Q: The target is an MBL fold metallo-hydrolase from Pyrobaculum.

Target sequence: MVKITAVCSEFPGATEPSHGFGVIVDDVLLFDSCSKEAAVQFVAKASVRPLIGIEGVPGNGHHAGGFGVFKVPVISPPNDMAFILRGKRYIVFKERGENLLYIDGVVISPCGLYSIPYHKLSRRGVKARCLVGGLGGTSYNPYVVHRINAELRLLGVKCVVALHTAPQLVKDLEKKFNVYRIGAGASIEI

Starting minibinder: MSERERFFRELAEIVRRDNSEELINFMASLARALRRSGMYDLAEELEARFLEVAPESFRRYRRRS

Folding the sequences together gives this model.
Amino acid sequence: MVKITAVCSEFPGATEPSHGFGVIVDDVLLFDSCSKEAAVQFVAKASVRPLIGIEGVPGNGHHAGGFGVFKVPVISPPNDMAFILRGKRYIVFKERGENLLYIDGVVISPCGLYSIPYHKLSRRGVKARCLVGGLGGTSYNPYVVHRINAELRLLGVKCVVALHTAPQLVKDLEKKFNVYRIGAGASIEI
Amino acid sequence: MSERERFFRELAEIVRRDNSEELINFMASLARALRRSGMYDLAEELEARFLEVAPESFRRYRRRS
């Protein structure tokens, strides 16, 4: 089981909906941080406080703008990283334009602009069961949609937590996967 | 000891015989993040563990710091 808390979401929850990506994993690890404004709202209304941050999409205000609000040490991955914490293996994949996080069968993709690193997962003998994303950014592109569907099937993904994803792609994914829409400041255990 | 200090000491206790490049990247990146945040005592504790686990990688990290 992995707990995912949305710092922001396109869907309303404990805080107002907003554009961007940032999640807290198991109440400890902040992966991206949304905008400063969304992060301020989050800390005012929600009680979850991470202890460490990792950048998903560096230098983007809707991804990295909130890190200063959380006041945690922030890792800027120079390359792929891995560590074990509390019996769970965390893997960060440094990809073109973004980093992705893998934990206990969950792939966390802030934007999904190029591809999900299916080959890196396969080489390590690990499988994905859920995706949290951030898929194709907020712009709809039928080629990207086709690619994402194929990659999710190859990975064996059955579950998608839809954050920072074009509404049309969410609808397409709902045809083939169990899609969960969680609101800003809300949590899901997967 | 605070929850923050306990957490980072827990991370520093992650010591394996397997000194993979990915773990070394994590240790170096965390040490830099702690120092950038002004958490020098915790960074020094982590760096001491880093030196114990991977002395050659630690020396490269120090030269770049």
């Amino acid at each position: 089981m992995v707990k995912i808390t949305a710092v922001c979401s396109e869907f309303p929850g404990a805080t107002e909906p907003s554009h961007g990506f940032g999640v807290i994993v198991d109440d400890v690890l902040l992966f991206d941080s949304c905008s400063k404004e969304a992060a301020v709202q989050f800390v005012a209304k929600a009680s979850v406080r991470p202890l460490i941050g990792i950048e998903g999409v560096p230098g983007n205000g809707h991804h990295a703008g909130g890190f200063g609000v959380f006041k945690v040490p922030v890792i800027s991955p120079p390359n792929d990283m891995a560590f074990i914490l509390r019996g769970k293996r965390y893997i960060v994949f440094k990809e073109r334009g973004e980093n992705l996080l893998y934990i206990d069968g969950v792939v966390i993709s802030p934007c999904g602009l190029y591809s999900i690193p299916y080959h890196k997962l396969s080489r390590r003998g690990v499988k994905a069961r859920c995706l949290v994303g951030g898929l194709g950014g907020t712009s709809y592109n039928p080629y990207v949609v086709h690619r994402i569907n194929a990659e999710l099937r190859l990975l064996g993904v059955k579950c998608v937590v839809a954050l920072h994803t074009a509404p049309q792609l969410v609808k397409d994914l709902e045809k083939k996967f169990n899609v969960y829409r969680i609101g800003a400041g809300a949590s899901i255990e997967i | 000891m605070s929850e923050r200090e306990r957490f980072f000491r827990e991370l520093a206790e992650i010591v394996r015989r397997d000194n993979s490049e990915e773990l070394i990247n994590f240790m170096a990146s965390l040490a830099r993040a702690l120092r950038r945040s002004g958490m020098y005592d915790l960074a020094e504790e982590l760096e001491a563990r880093f030196l114990e686990v991977a002395p050659e990688s630690f020396r490269r990290y120090r030269r770049r710091s």

A: All structures and binding outcomes here are computed predictions, with no experimental measurements behind them.

Q: The first step is F8L with S29W. Binder Phe8 rests on target Ile52 and Pro73, and binder Ser29 on target Ile75. True or false: these changes strengthen binding.

A: False; predicted binding gets much weaker. Trp29 reaches target Ile75, Pro78 and Met81, but Leu8 has no steady contact. The bulky tryptophan may fit poorly, though neither change is tested alone.

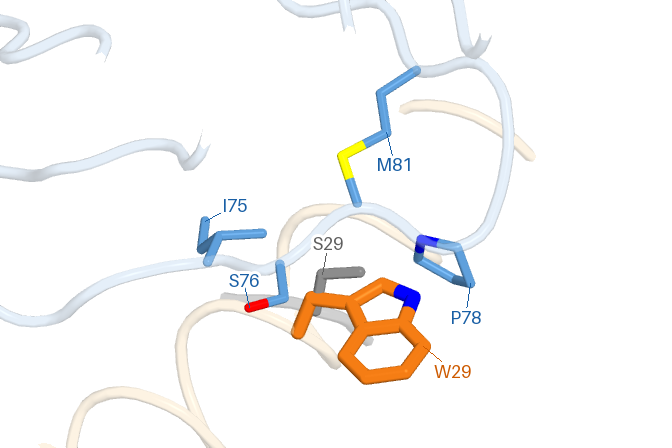
S29W beside target Ile75, Pro78 and Met81, with the old side chain gray, the new one orange and target residues blue. These views use one predicted model apiece and draw its polar contacts as dashes; the discussion ignores those that don't recur across predictions.

Q: Binder Phe26 lies against target Ile75, Met81 and Phe83, and binder Ser37 against target Pro73. Does the F26L, S37D variant hold on more tightly?

A: Seemingly not; its predicted grip loosens drastically, and no reliable pose emerges. A charged aspartate may be unwelcome beside the nonpolar proline, but the two effects cannot be separated.

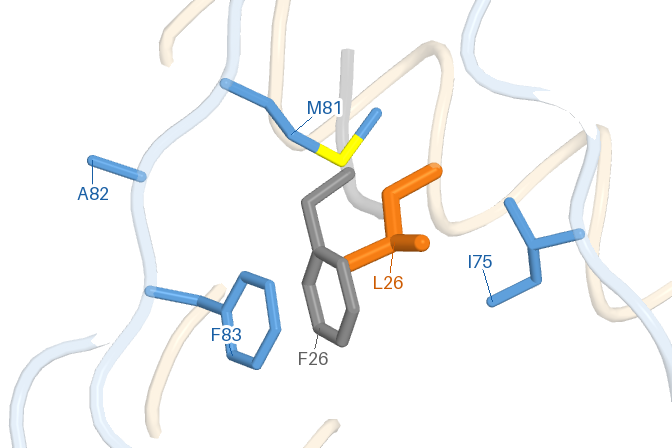
F26L among target Ile75, Met81, Ala82 and Phe83.

Q: Does S29A, replacing the serine against target Ile75, make a better or a worse binder?

A: A better binder, by prediction, and it becomes the parent for further changes. Ala29 only grazes target Ile75, Ser76, Pro78 and Met81. Alanine probably stabilizes the binder's second helix and suits this largely nonpolar patch without crowding it.

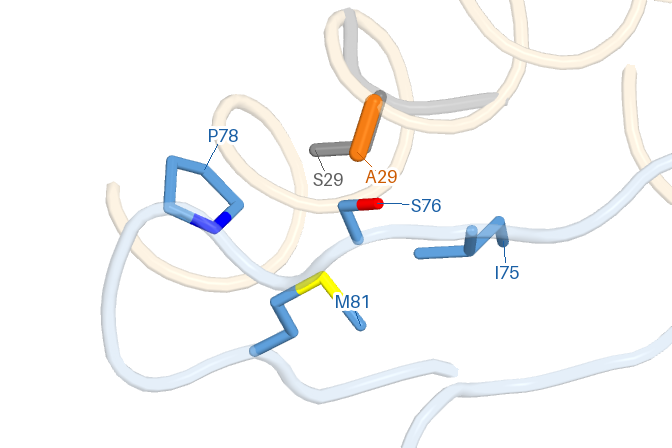
S29A beside target Ile75, Ser76, Pro78 and Met81.

Q: Binder Glu10 forms a salt bridge with target Arg86. Binder Glu22 forms another with target Arg124, lies along Asp80 to Ala82, and shares a backbone hydrogen bond with Ala82. After E10K and E22K, how well does it bind?

A: Probably far less well, as it can no longer be placed with confidence. Both lysines would face target arginines, likely turning attraction into repulsion.

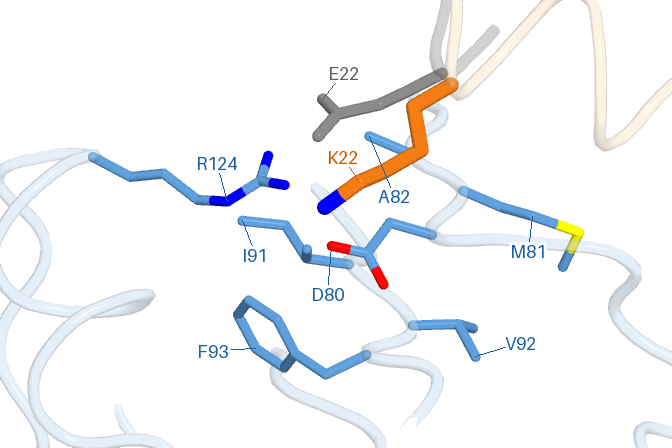
E22K overlaid on the parent's pose, near target Asp80, Ala82 and Arg124.

Q: Binder Glu3 touches target Leu51, while binder Phe26 still meets target Ile75, Met81 and Phe83. Do E3Y and F26E strengthen the hold?

A: No, modelled binding gets much weaker, with no dependable pose. Burying a glutamate among hydrophobic side chains is a plausible cause, although Tyr3 may contribute.

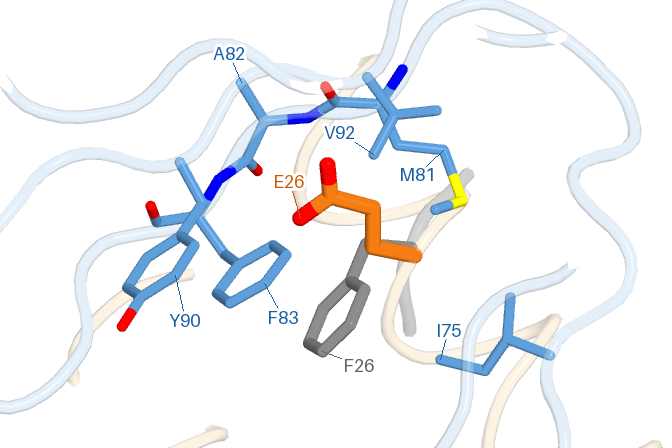
F26E overlaid on the parent's pose, near target Ile75, Met81 and Phe83.

Q: Arg9, in the binder's first helix, has no steady target contact. True or false: R9A strengthens binding.

A: False; predicted binding gets weaker. Ala9 makes no lasting contact either, so the contacts do not explain the loss.

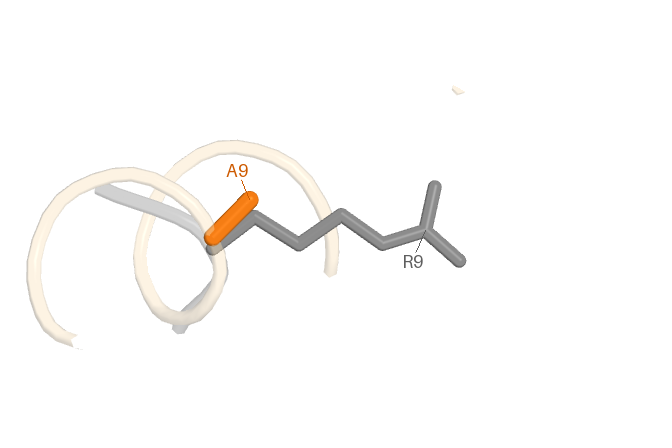
R9A, with no target residue close enough to draw.

Q: Binder Phe8 now touches target Pro73, and binder Phe26 covers target Ile75, Met81 and Phe83. Does the F8L, F26L variant hold on more tightly?

A: Seemingly yes, in the prediction, and it becomes the parent. The pose shifts: Leu8 leaves the interface, Leu26 settles on target Phe83 and Leu85, and binder Arg4 reaches target Pro73. Binder Glu22 now makes its backbone hydrogen bond with target Ile84.

The smaller side chains may let the binder seat better along that strand. Both changes appear in earlier losing pairs, so their value seems to depend on the surrounding sequence.

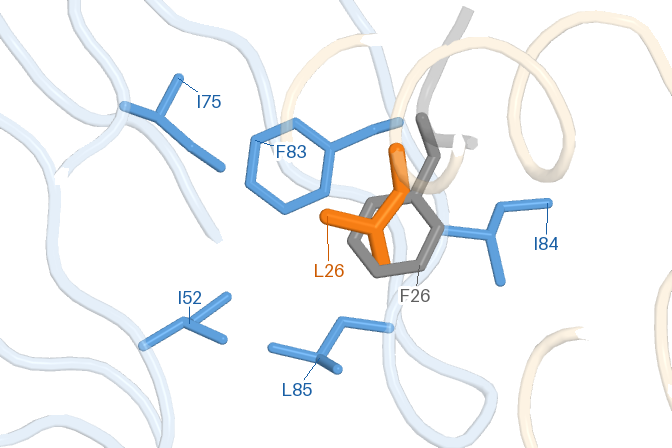
F26L near target Phe83, Ile84 and Leu85, with the old binder overlaid on the new pose.

Q: Binder Glu22 now lies along target Ala82 to Ile84 and forms a salt bridge with Arg89. Met39, in a binder loop, touches target Val72 and Pro73. Do E22R and M39E make a better or a worse binder?

A: A much worse one, by prediction, with no trustworthy pose. Arg22 probably repels target Arg89, while Glu39 would bring charge to a nonpolar contact.

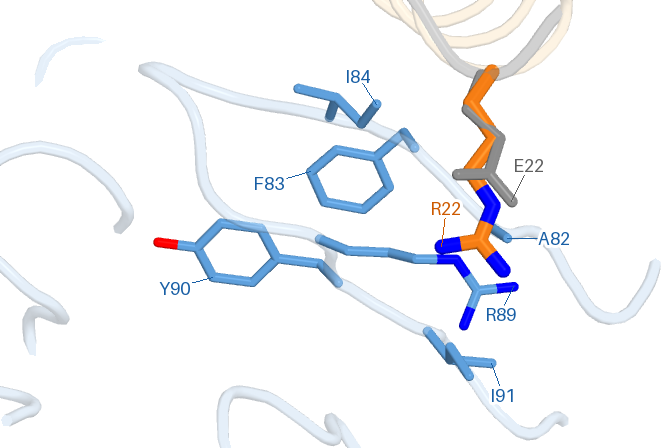
E22R overlaid on the parent's pose, near target Phe83, Ile84 and Arg89.

Q: Binder Leu11 has no steady target contact in this parent. After L11V, how well does it bind?

A: Far less well, the prediction suggests. Val11 brushes target Leu85, and binder Glu22 loses its backbone bond to target Ile84. Valine, branched near the backbone and less suited to helices, may disturb the packing that positions the interface.

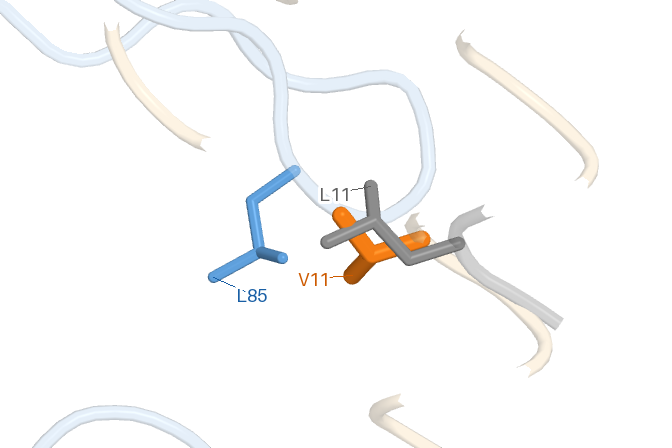
L11V beside target Leu85.

Q: Binder Ala33 nestles against target Pro73, Val74 and Ile75, and binder Leu34 against that same proline. Do A33V and L34K strengthen the hold?

A: No, computed binding gets much weaker, and the pose becomes uncertain. Valine may crowd a snug site, lysine may spoil a hydrophobic contact, or both.

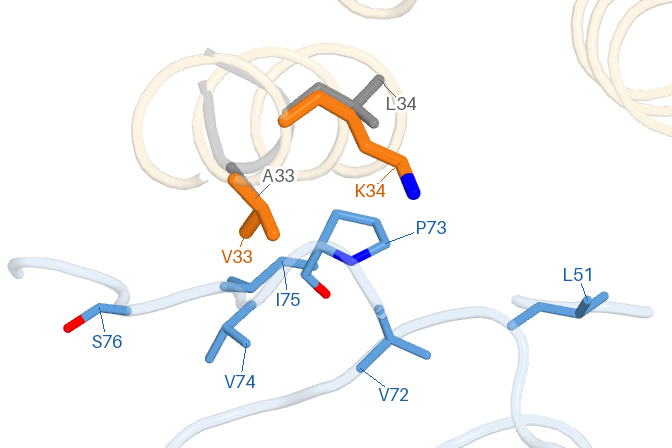
A33V and L34K overlaid on the parent's pose, near target Pro73, Val74 and Ile75.

Q: Binder Glu10 now just grazes target Arg86, and binder Leu30 sits on target Ile52 and Pro73. True or false: E10Y with L30M strengthens binding.

A: False; predicted binding falls sharply. Both new residues keep those contacts, but binder Glu22 and Asn25 lose their hydrogen bonds to the target backbone at Ile84 and Ala82. The changes may nudge the helix away from that strand.

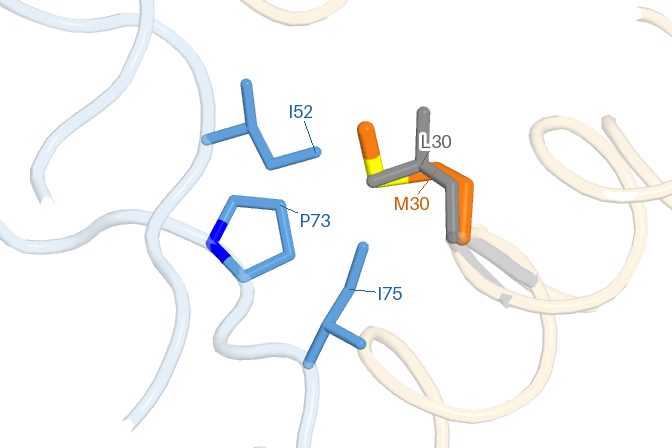
L30M among target Ile52, Pro73 and Ile75.

Q: Binder Glu22 holds target Ile84 and Arg89, whereas binder Ser57, in the fourth helix, has no steady contact. Does the E22N, S57G variant hold on more tightly?

A: Seemingly not; its modelled grip loosens greatly. The pose shifts, with Asn22 touching target Met81 and hydrogen bonding to the backbone of Ala82. Losing the salt bridge probably matters, though glycine could also destabilize its own helix.

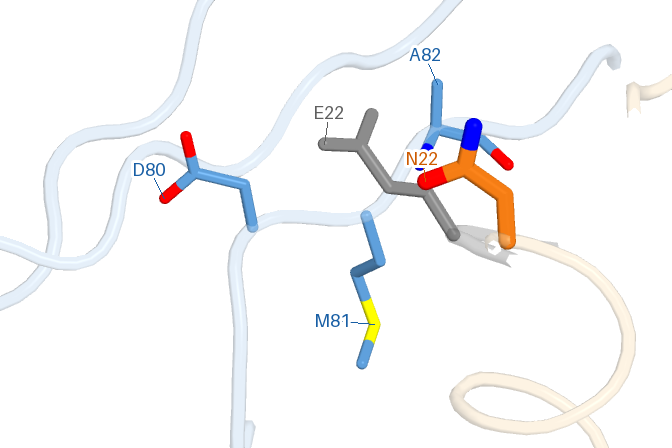
E22N near target Asp80, Met81 and Ala82, with the old binder overlaid on the new pose.

Q: Binder Ser37 lightly touches target Val72, Pro73 and Val74. Does S37A make a better or a worse binder?

A: A far worse binder is predicted. Ala37 loses those contacts, and binder Glu22 lets go of target Ile84 and Arg89. The serine's hydroxyl may help align the whole helix, although such faint contacts hardly explain so large a loss.

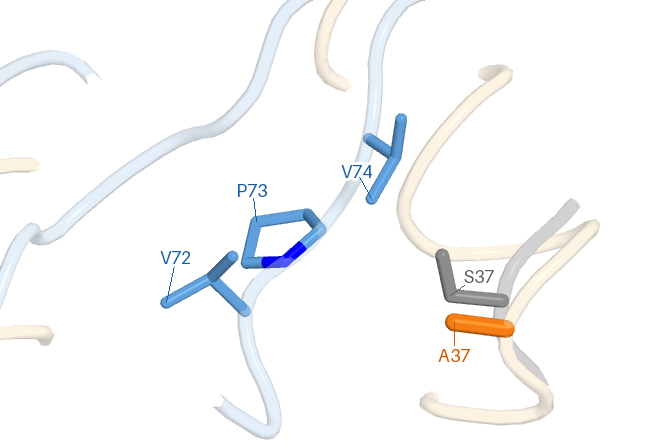
S37A beside target Val72, Pro73 and Val74.

Q: Binder Ser2 has no steady contact, while binder Arg4 touches target Pro73 and hydrogen bonds to the backbone of target Lys71. After S2T and R4L, how well does it bind?

A: Probably better than before, according to the prediction, so this becomes the parent. Thr2 stays off the target, Leu4 keeps the proline contact without the hydrogen bond, and binder Leu30 gains target Ile75. Leucine may suit the nonpolar proline ring better, but neither change can take sole credit.

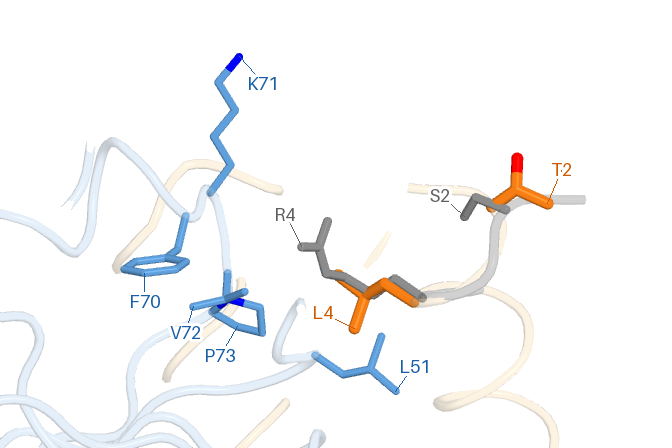
R4L and S2T, with target Leu51, Lys71 and Pro73.

Q: Ser65, at the binder's tail, makes no lasting target contact. Does S65N strengthen the hold?

A: No, predicted binding stays roughly where it was, and the parent is kept. Asn65 also stays clear of the target, which probably explains why.

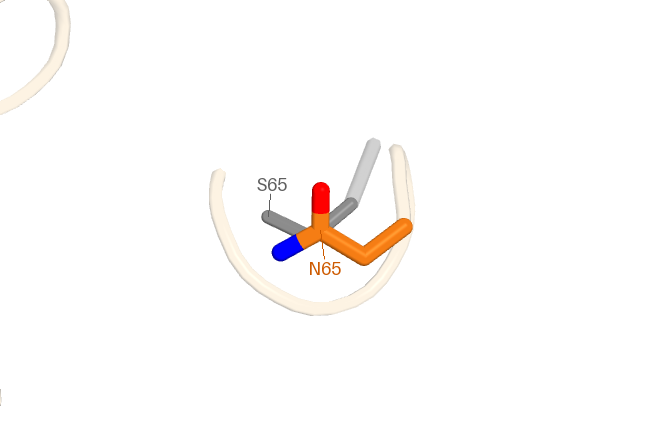
S65N, with no target residue close enough to draw.

Q: Which design is best overall?

A: The one carrying S2T, R4L, F8L, F26L and S29A. Its interface is confidently modelled, and it is predicted to bind far better than the start.

Final sequence: MTELERFLRELAEIVRRDNSEELINLMAALARALRRSGMYDLAEELEARFLEVAPESFRRYRRRS

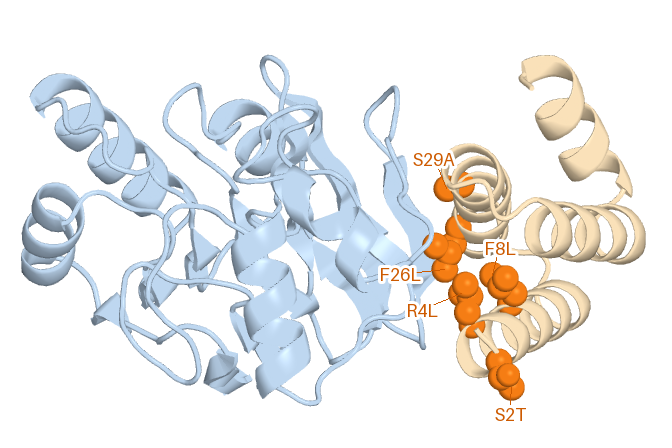
The final complex, with the target pale blue, the binder pale orange and side chains that differ from the start as orange spheres.

Q: What does this target want from a binder?

A: The predictions favor a helix laying moderately sized hydrophobic side chains across the target's strands: binder Leu26 on target Phe83 and Leu85, binder Leu23 on target Ile84, and binder Leu30 on target Ile52 and Ile75. Small alanines suit binder positions 29 and 33. Binder Leu4, Leu34 and Met39 surround target Pro73, while binder Phe7 covers target Leu51 and Leu85.

They also favor polar anchors at both ends of that helix. At one end, binder Glu22 pairs with target Arg89 and the Ile84 backbone, and binder Asn25 bonds to the backbone of target Ala82. At the other, binder Ser37 bonds to the backbone of target Val74, and binder Arg36 pairs with target Glu55.

The predictions argue against R9A, L11V and S37A individually. Less certainly, since these come in paired changes, they disfavor replacing Glu22, adding bulk at binder positions 29 or 33, and putting charge at 26, 34, 37 or 39.